# Mutating a nanobody against a pentapeptide repeat protein

Our target is a pentapeptide repeat-containing protein from Chloroflexota.

Target sequence: MHETDLRGADLNRAFLFNAYLRKADMRGADLYRTNLSEVDLRGTDLRGVDLREADLDKADLDGVKYNERTRWPQGLVHYFTRALLED

Starting nanobody, numbered sequentially like the target: EVQLVESGGGLVQPGGSLRLSCAASGYTSGLIAMGWYRQAPGKGREFVAAIFLNGRTDYADSVKGRFTISRDNSKNTVYLQMNSLRAEDTAVYYCAAIRSLRGRGGYWGQGTQVTVSS

A model of the two together, with the target as the first chain:
């Protein structure tokens, strides 16, 4: 569901694999340890979102909004490398 | 649509320092990460350092404490400060950038040679 209002949502440990969240407003959402594999997050507002330990494998983050309070998972380097080298 | 141009490579003695620059131009909005890979003779490209959304950085274990990645205020130029260089750091260093974690969205520079030799 794109353009969905999920501000402050508690999605801790949720399973959102392959979900369609394009342009969602997720400001302040708790995505700690959420499975976001293959999720379409294009244009999503991630300001203040907690993504620590979330699985972002093959997620599409093009155009996301973020700020200094957005907390990213460790190990993003392997996603970066896969995106660059394909396969 | 995105062009990456590296500079700053050269010959340096062990223990020396170099600073690499990578200037991005073209359609640079929406880039989510930029970073550096390197390729030594006869080896594949290996990750060195990256700077991601909101300025988060990651490094290969082999360079932690010696290399620092940074970005200018425009976020179109990325730097790699390389200190305490060793012979095993000798490689062609490539700038890279991506818009998405899905793959096939990456951009590469032409590379700049770094040679560490006495």
């Amino acid at each position: 569901m794109h353009e969905t209002d999920l501000r402050g949502a508690d999605l801790n440990r949720a399973f959102l694999f392959n979900a369609y969240l394009r342009k969602a407003d997720m400001r302040g959402a708790d995505l700690y340890r959420t499975n976001l594999s293959e999720v379409d997050l294009r244009g999503t507002d991630l300001r203040g979102v907690d993504l620590r330990e979330a699985d972002l494998d093959k997620a599409d983050l093009d155009g996301v909004k973020y700020n200094e309070r957005t907390r990213w998972p460790q190990g993003l380097v392997h996603y970066f490398t896969r995106a660059l080298l394909e396969d | 649509e995105v062009q990456l141009v590296e500079s700053g490579g050269g010959l340096v003695q062990p223990g020396g320092s170099l600073r690499l620059s990578c200037a991005a131009s073209g359609y640079t909005s929406g880039l989510i990460a930029m970073g550096w890979y390197r390729q030594a003779p006869g080896k594949g490209r290996e990750f060195v350092a990256a700077i991601f959304l909101n300025g988060r950085t990651d490094y290969a274990d082999s360079v932690k404490g010696r290399f620092t990645i940074s970005r200018d205020n425009s976020k179109n130029t990325v730097y790699l400060q390389m200190n305490s260089l060793r012979a095993e750091d000798t490689a062609v260093y490539y700038c890279a950038a991506i818009r998405s974690l899905r793959g096939r969205g990456g951009y590469w520079g032409q590379g700049t040679q770094v040679t560490v030799s006495s």

Every structure and binding effect here is a computed prediction, with no laboratory measurement behind it.

## R56K

Once we make R56K in CDR2, the predicted interaction with the target is preserved. The arginine rests against target Q74, while the shorter lysine finds no lasting partner, and binder N54 slips off target Y66. These contacts seem to matter little, and we keep the starting sequence as our working design.

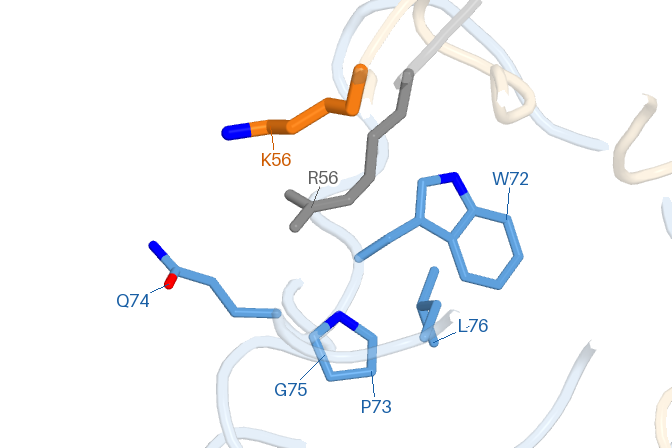
R56K near target P73, Q74 and G75, with the old side chain in gray, the new one in orange and target residues in blue. Only one of the repeated predictions is pictured each time, with dashes for its possible hydrogen bonds; the description keeps to bonds found in a majority of the models.

## G30R+R104Q

Computed against the working design, G30R+R104Q is flat for binding. In CDR1, the new arginine reaches target D62 and G63, forming a salt bridge with the aspartate. In CDR3, R104 only grazes target A83, and glutamine makes no stable contact. Binder S100 also loses its hydrogen bond to target D60, so gains and losses may cancel. We keep neither mutation.

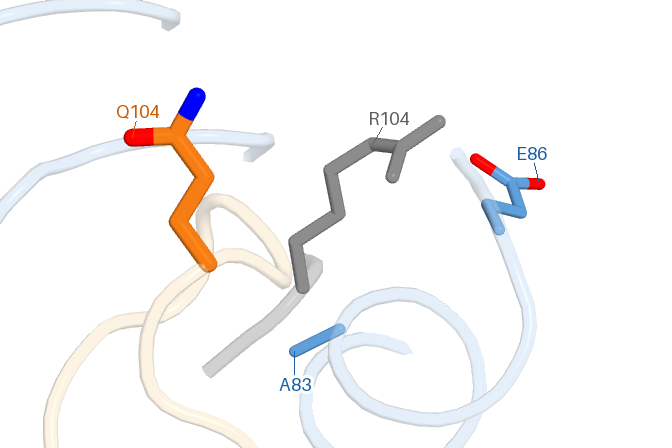
R104Q beside target A83 and E86.

## R104D

With R104D, predicted binding comes out about equal to the working design. The aspartate gives up the faint touch on target A83, while binder R56 gains a hydrogen bond to the backbone of target P73. Even a charge reversal passes unnoticed, which suggests that this side chain contributes little. Arginine stays.

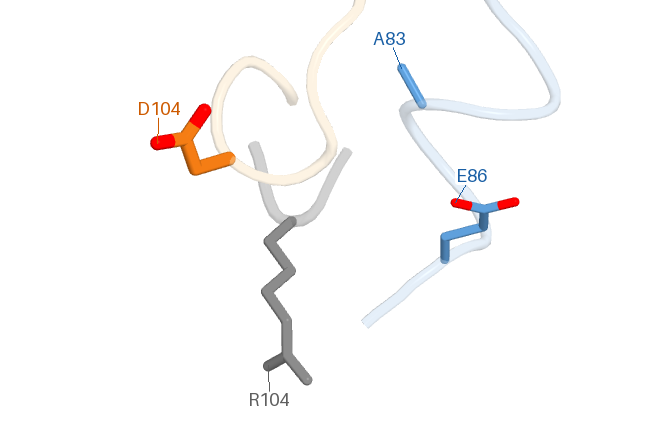
R104D beside target A83 and E86.

## L101I

Versus the working design, L101I in CDR3 is predicted to bind equally well. Isoleucine keeps the leucine's hydrophobic contacts with target L61 and Y79 and adds L56. However, the backbone hydrogen bond to target A59 goes, as does binder N54's contact with target Y66. It looks like an even trade, and we keep leucine.

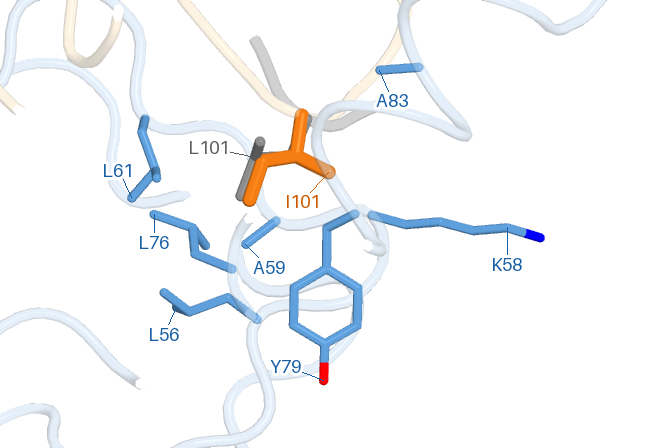
L101I among target L56, A59, L61 and Y79.

## R102K

Taken alone, the R102K mutant may well bind as tightly as the working design, by prediction. This CDR3 arginine forms a salt bridge with target D60 and a hydrogen bond to the E38 backbone. Lysine loses both, but still lies against D60 and bonds backbone to backbone with target A59. Elsewhere, binder R104 meets target D87 and binder N54 leaves target Y66. The salt bridge appears dispensable, though we keep arginine.

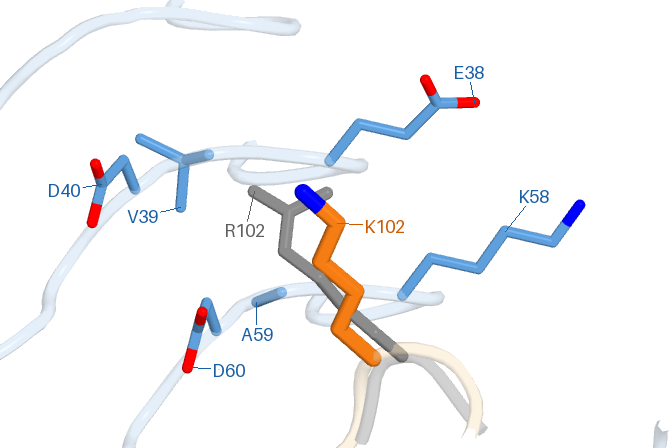
R102K near target E38, A59 and D60.

## I32F+A50F

The predicted outcome of I32F+A50F is a gain in binding. In CDR1, I32 touches only target L61, whereas phenylalanine spreads across L61, V64, Y66, W72 and F80, and its backbone hydrogen-bonds to Y66. In CDR2, F50 meets target F80, as the alanine did.

Around them, binder G30 gains a backbone hydrogen bond to target G63, and binder F52 and L53 make new contacts with target Y66, although binder Y37 leaves F80. The rings plausibly cover this hydrophobic surface more fully, but we cannot divide the credit between them. This mutant becomes the working design.

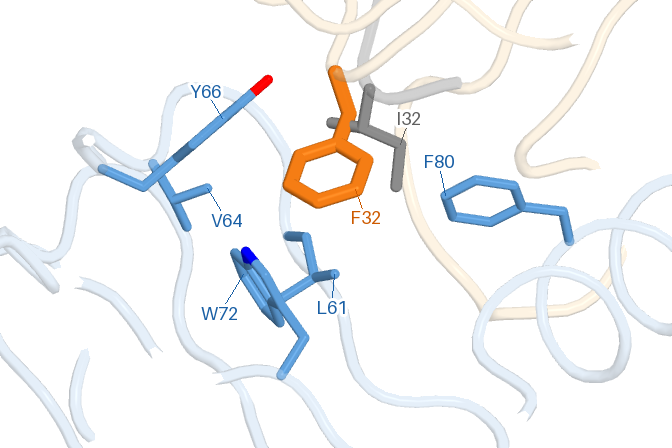
I32F among target L61, V64, Y66, W72 and F80.

## R102I

Once we make R102I, the modelled interaction is much as before. Isoleucine gives up the arginine's hydrogen bonds to the backbone of target E38, V39 and K58, yet keeps the D60 contact and the backbone bond to A59. Binder S100 gains a hydrogen bond to target L61, while binder G30 loses its bond to target G63. Positive charge seems optional here, and the working design is unchanged.

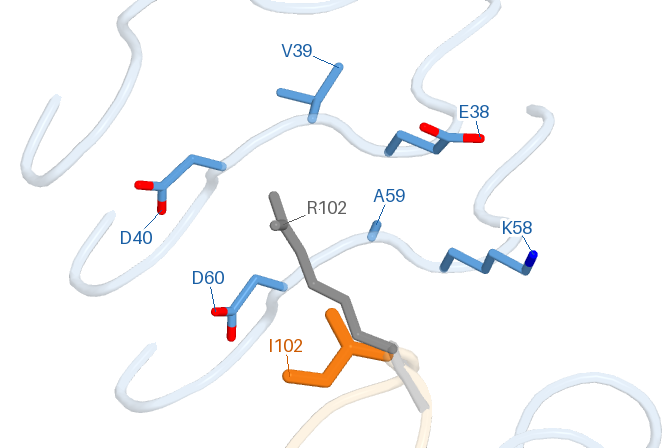
R102I near target E38, V39, K58, A59 and D60.

## F52Y

Computed against the working design, F52Y in CDR2 is positive for binding. Both rings sit against target Y66, L76 and F80, and the added hydroxyl makes no identified hydrogen bond, so the contacts do not explain the gain. We carry Y52 forward.

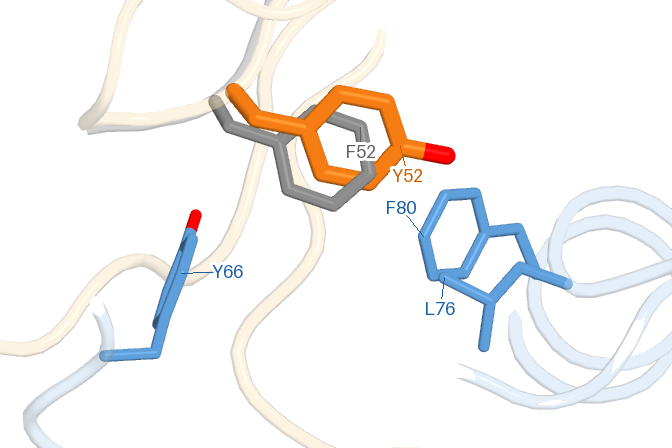
F52Y against target Y66, L76 and F80.

## G106D

With G106D in CDR3, predicted binding comes out much weaker. Either residue merely brushes target A83 and L84, but binder S100 loses its hydrogen bond to target D60. That seems too little to explain so large a drop. Perhaps the loop needs glycine's flexibility, or a negative charge is unwelcome near the target's acidic tail. Glycine stays.

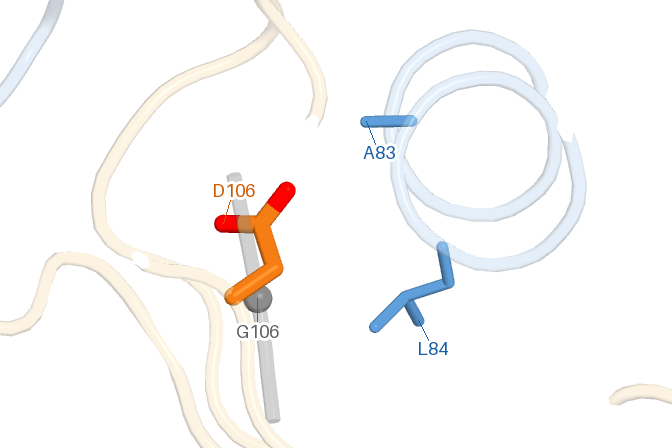
G106D beside target A83 and L84.

## N54I

Versus the working design, N54I in CDR2 is predicted to bind worse. Asparagine lies against target Y66 and N67 and hydrogen-bonds to the N67 backbone. Isoleucine keeps both neighbors and adds E68, but its side chain cannot make that bond. The extra contact apparently fails to compensate, so we keep asparagine.

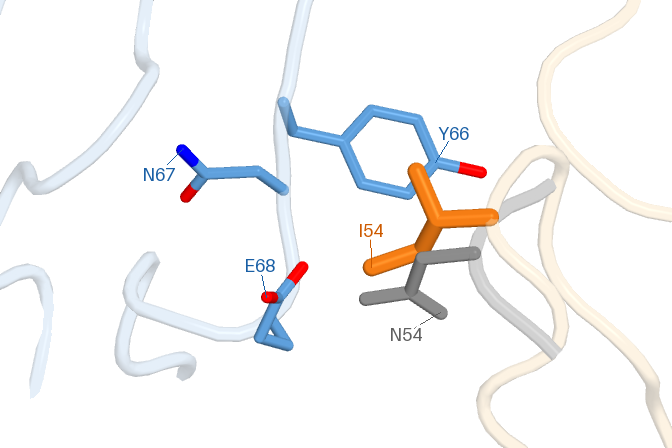
N54I beside target Y66, N67 and E68.

## N54L

Taken alone, the N54L mutant may well bind less tightly, according to the prediction. Leucine also touches target Y66 and N67 without the hydrogen bond. In addition, binder G30 loses its bond to target G63, and binder Y52 leaves target Y66. Both hydrophobic replacements point to the value of the polar amide, and N54 stays.

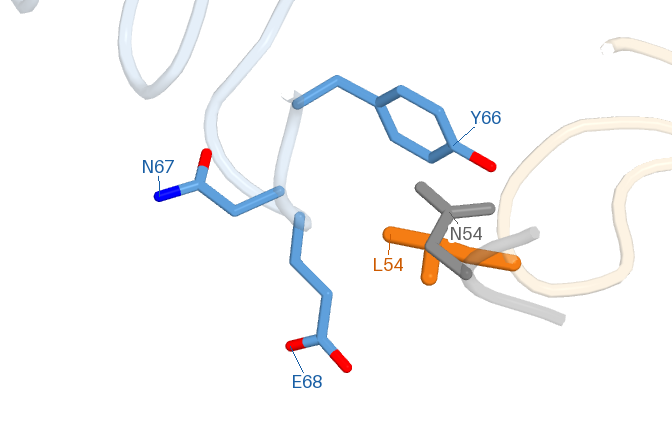
N54L beside target Y66, N67 and E68.

## L101Y

The predicted outcome of L101Y is a large loss of binding. In the working design, leucine nestles among target L56, K58, L61, Y79 and F80, with a backbone bond to A59. With tyrosine, no reliable bound arrangement emerges, so we have no new contacts to read. Since isoleucine was tolerated earlier, the ring may simply be too bulky. We keep leucine.

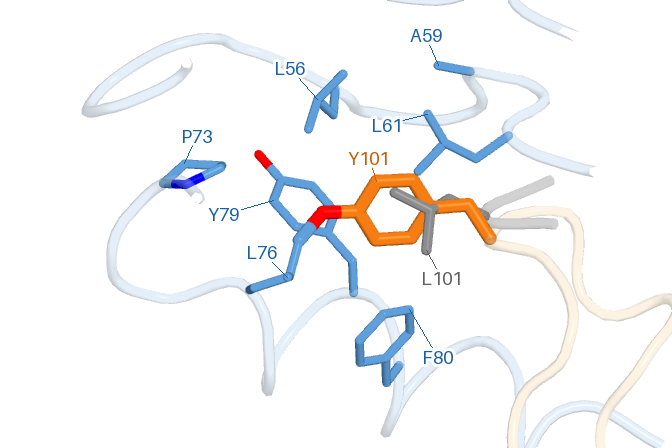
L101Y near target L56, L61, Y79 and F80.

## A33L

Once we make A33L in CDR1, the predicted interaction is severely undermined. Alanine sits directly against target F80, and the leucine mutant cannot be placed on the target with confidence. There is probably room for only a small side chain, so alanine stays.

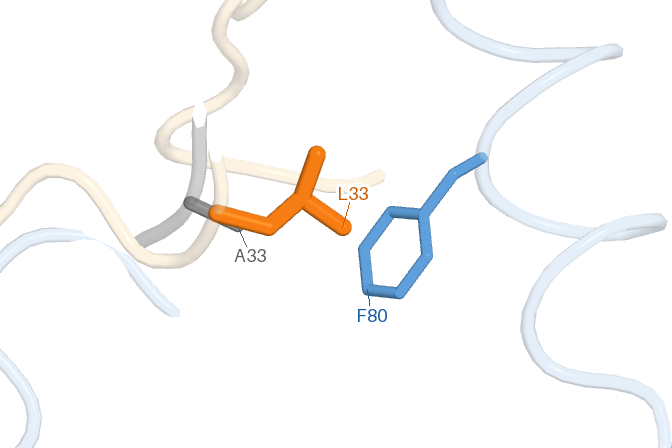
A33L beside target F80.

## L101V+R102Y

Computed against the working design, L101V+R102Y is strongly negative for binding. The original pair holds CDR3 against target L61 and Y79 and the loop around K58, while the mutant's placement is too uncertain to interpret. Valine may underfill the leucine's site, or tyrosine may crowd the loop. We cannot tell which, and keep neither.

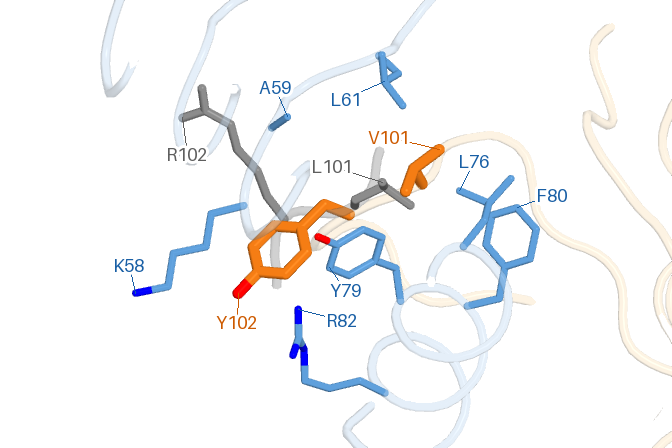
L101V+R102Y near target K58, A59, L61 and Y79.

## L53W

With L53W in CDR2, predicted binding comes out far weaker. Tryptophan keeps the leucine's contact with target Y66 and adds W72, but the backbone hydrogen bond to Y66 disappears. So do the bonds from binder G30, F32 and Y37 to target G63, Y66 and the T81 backbone, respectively. The large ring seems to push the interface out of alignment. Leucine stays.

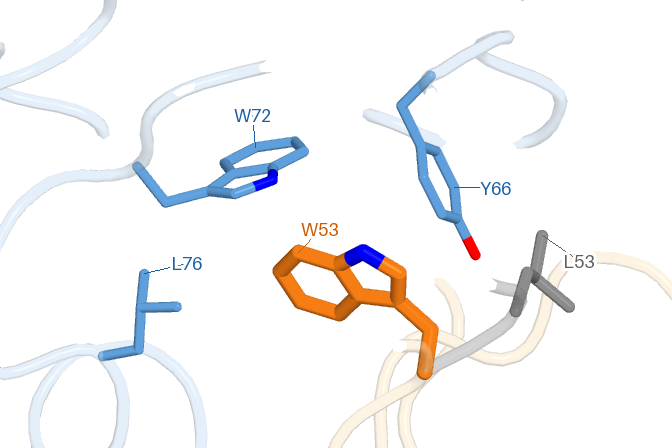
L53W near target Y66, W72 and L76.

## G103P

Versus the working design, G103P in CDR3 is predicted to bind far better. Glycine hardly reaches target A83, whereas proline rests on target K58. Binder R102 trades its own packing on K58 for a salt bridge with target D60, and binder S100 loses its hydrogen bond to D60. These are modest changes, so proline may also help by stiffening the loop in a suitable shape. We carry P103 forward.

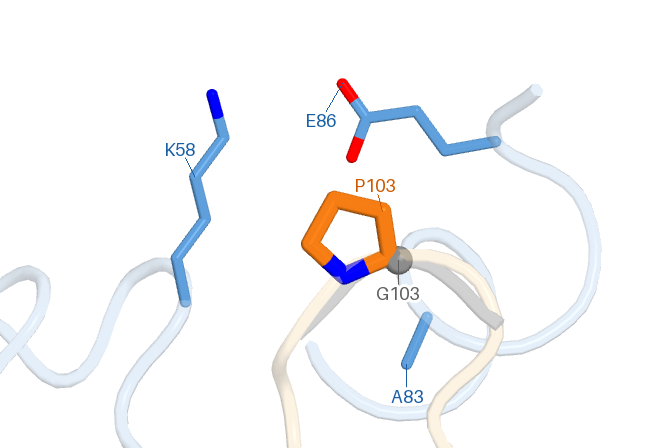
G103P with target K58, A83 and E86.

## F32M

Taken alone, the F32M mutant may well bind less tightly than the working design, as modelled. Methionine keeps target L61 and F80 and the backbone bond to Y66, but no longer packs against V64, Y66, W72 or L76. A broad ring seems to fill this site better than a slender chain, and phenylalanine stays.

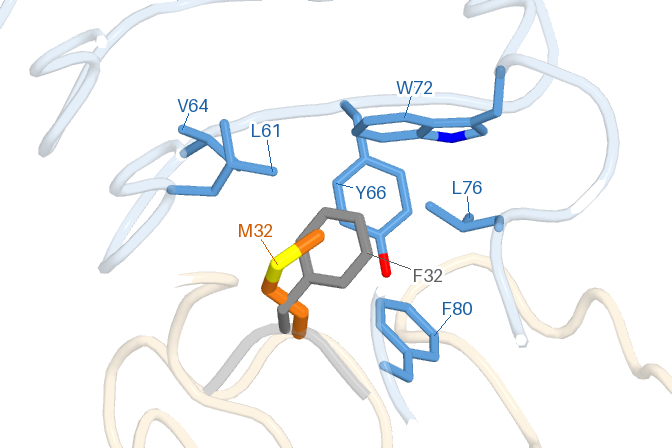
F32M among target L61, V64, Y66, W72, L76 and F80.

## R99S+P103G

The predicted outcome of R99S+P103G, both in CDR3, is a large loss of binding. Serine keeps the backbone bond to target D62 and adds one to L61, but loses the arginine's salt bridge with D62. Glycine lets go of target K58, which binder R102 touches again, and binder G105 loses its backbone bond to target A83. Removing the proline could explain the drop by itself, so the cost of R99S remains unknown. We keep neither.

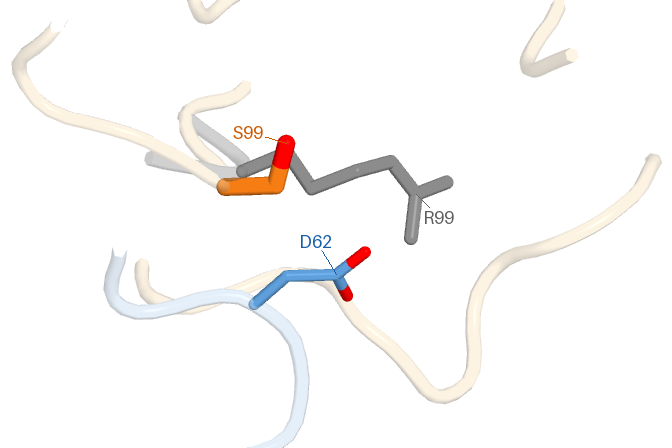
R99S beside target D62.

## What this target wants from a binder

Our best design carries I32F+A50F+F52Y+G103P. Its interface is modelled with confidence, and it is predicted to bind far better than the starting nanobody.

Final sequence: EVQLVESGGGLVQPGGSLRLSCAASGYTSGLFAMGWYRQAPGKGREFVAFIYLNGRTDYADSVKGRFTISRDNSKNTVYLQMNSLRAEDTAVYYCAAIRSLRPRGGYWGQGTQVTVSS

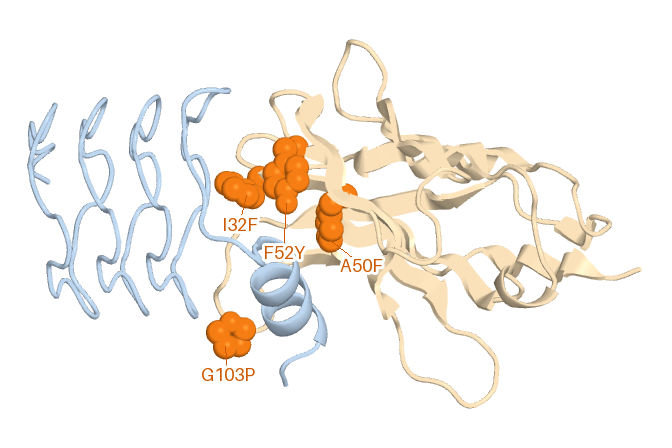
The final complex, with the target in pale blue, the binder in pale orange and the side chains that differ from the start as orange spheres.

The predictions favor aromatic coverage of the hydrophobic surface around target L61, Y66, W72, L76 and F80. On the binder, that means phenylalanine at 32 and tyrosine at 52, alongside F50, whose separate contribution is untested. Next to these rings, they favor a small alanine at 33, leucine over tryptophan at 53, and a hydrogen-bonding asparagine at 54. Framework residues Y37, F47 and W108 extend the interface over target V77, T81, L84 and L85, though we never vary them.

In CDR3, the predictions favor leucine or isoleucine at 101, proline at 103 and glycine at 106. Binder R99 pairs with target D62 and is prudent to keep, while positions 56, 102 and 104 tolerate the single substitutions we try. What the predictions warn against is extra bulk at 33, 53 and 101, a hydrophobic replacement at 54, and aspartate at 106.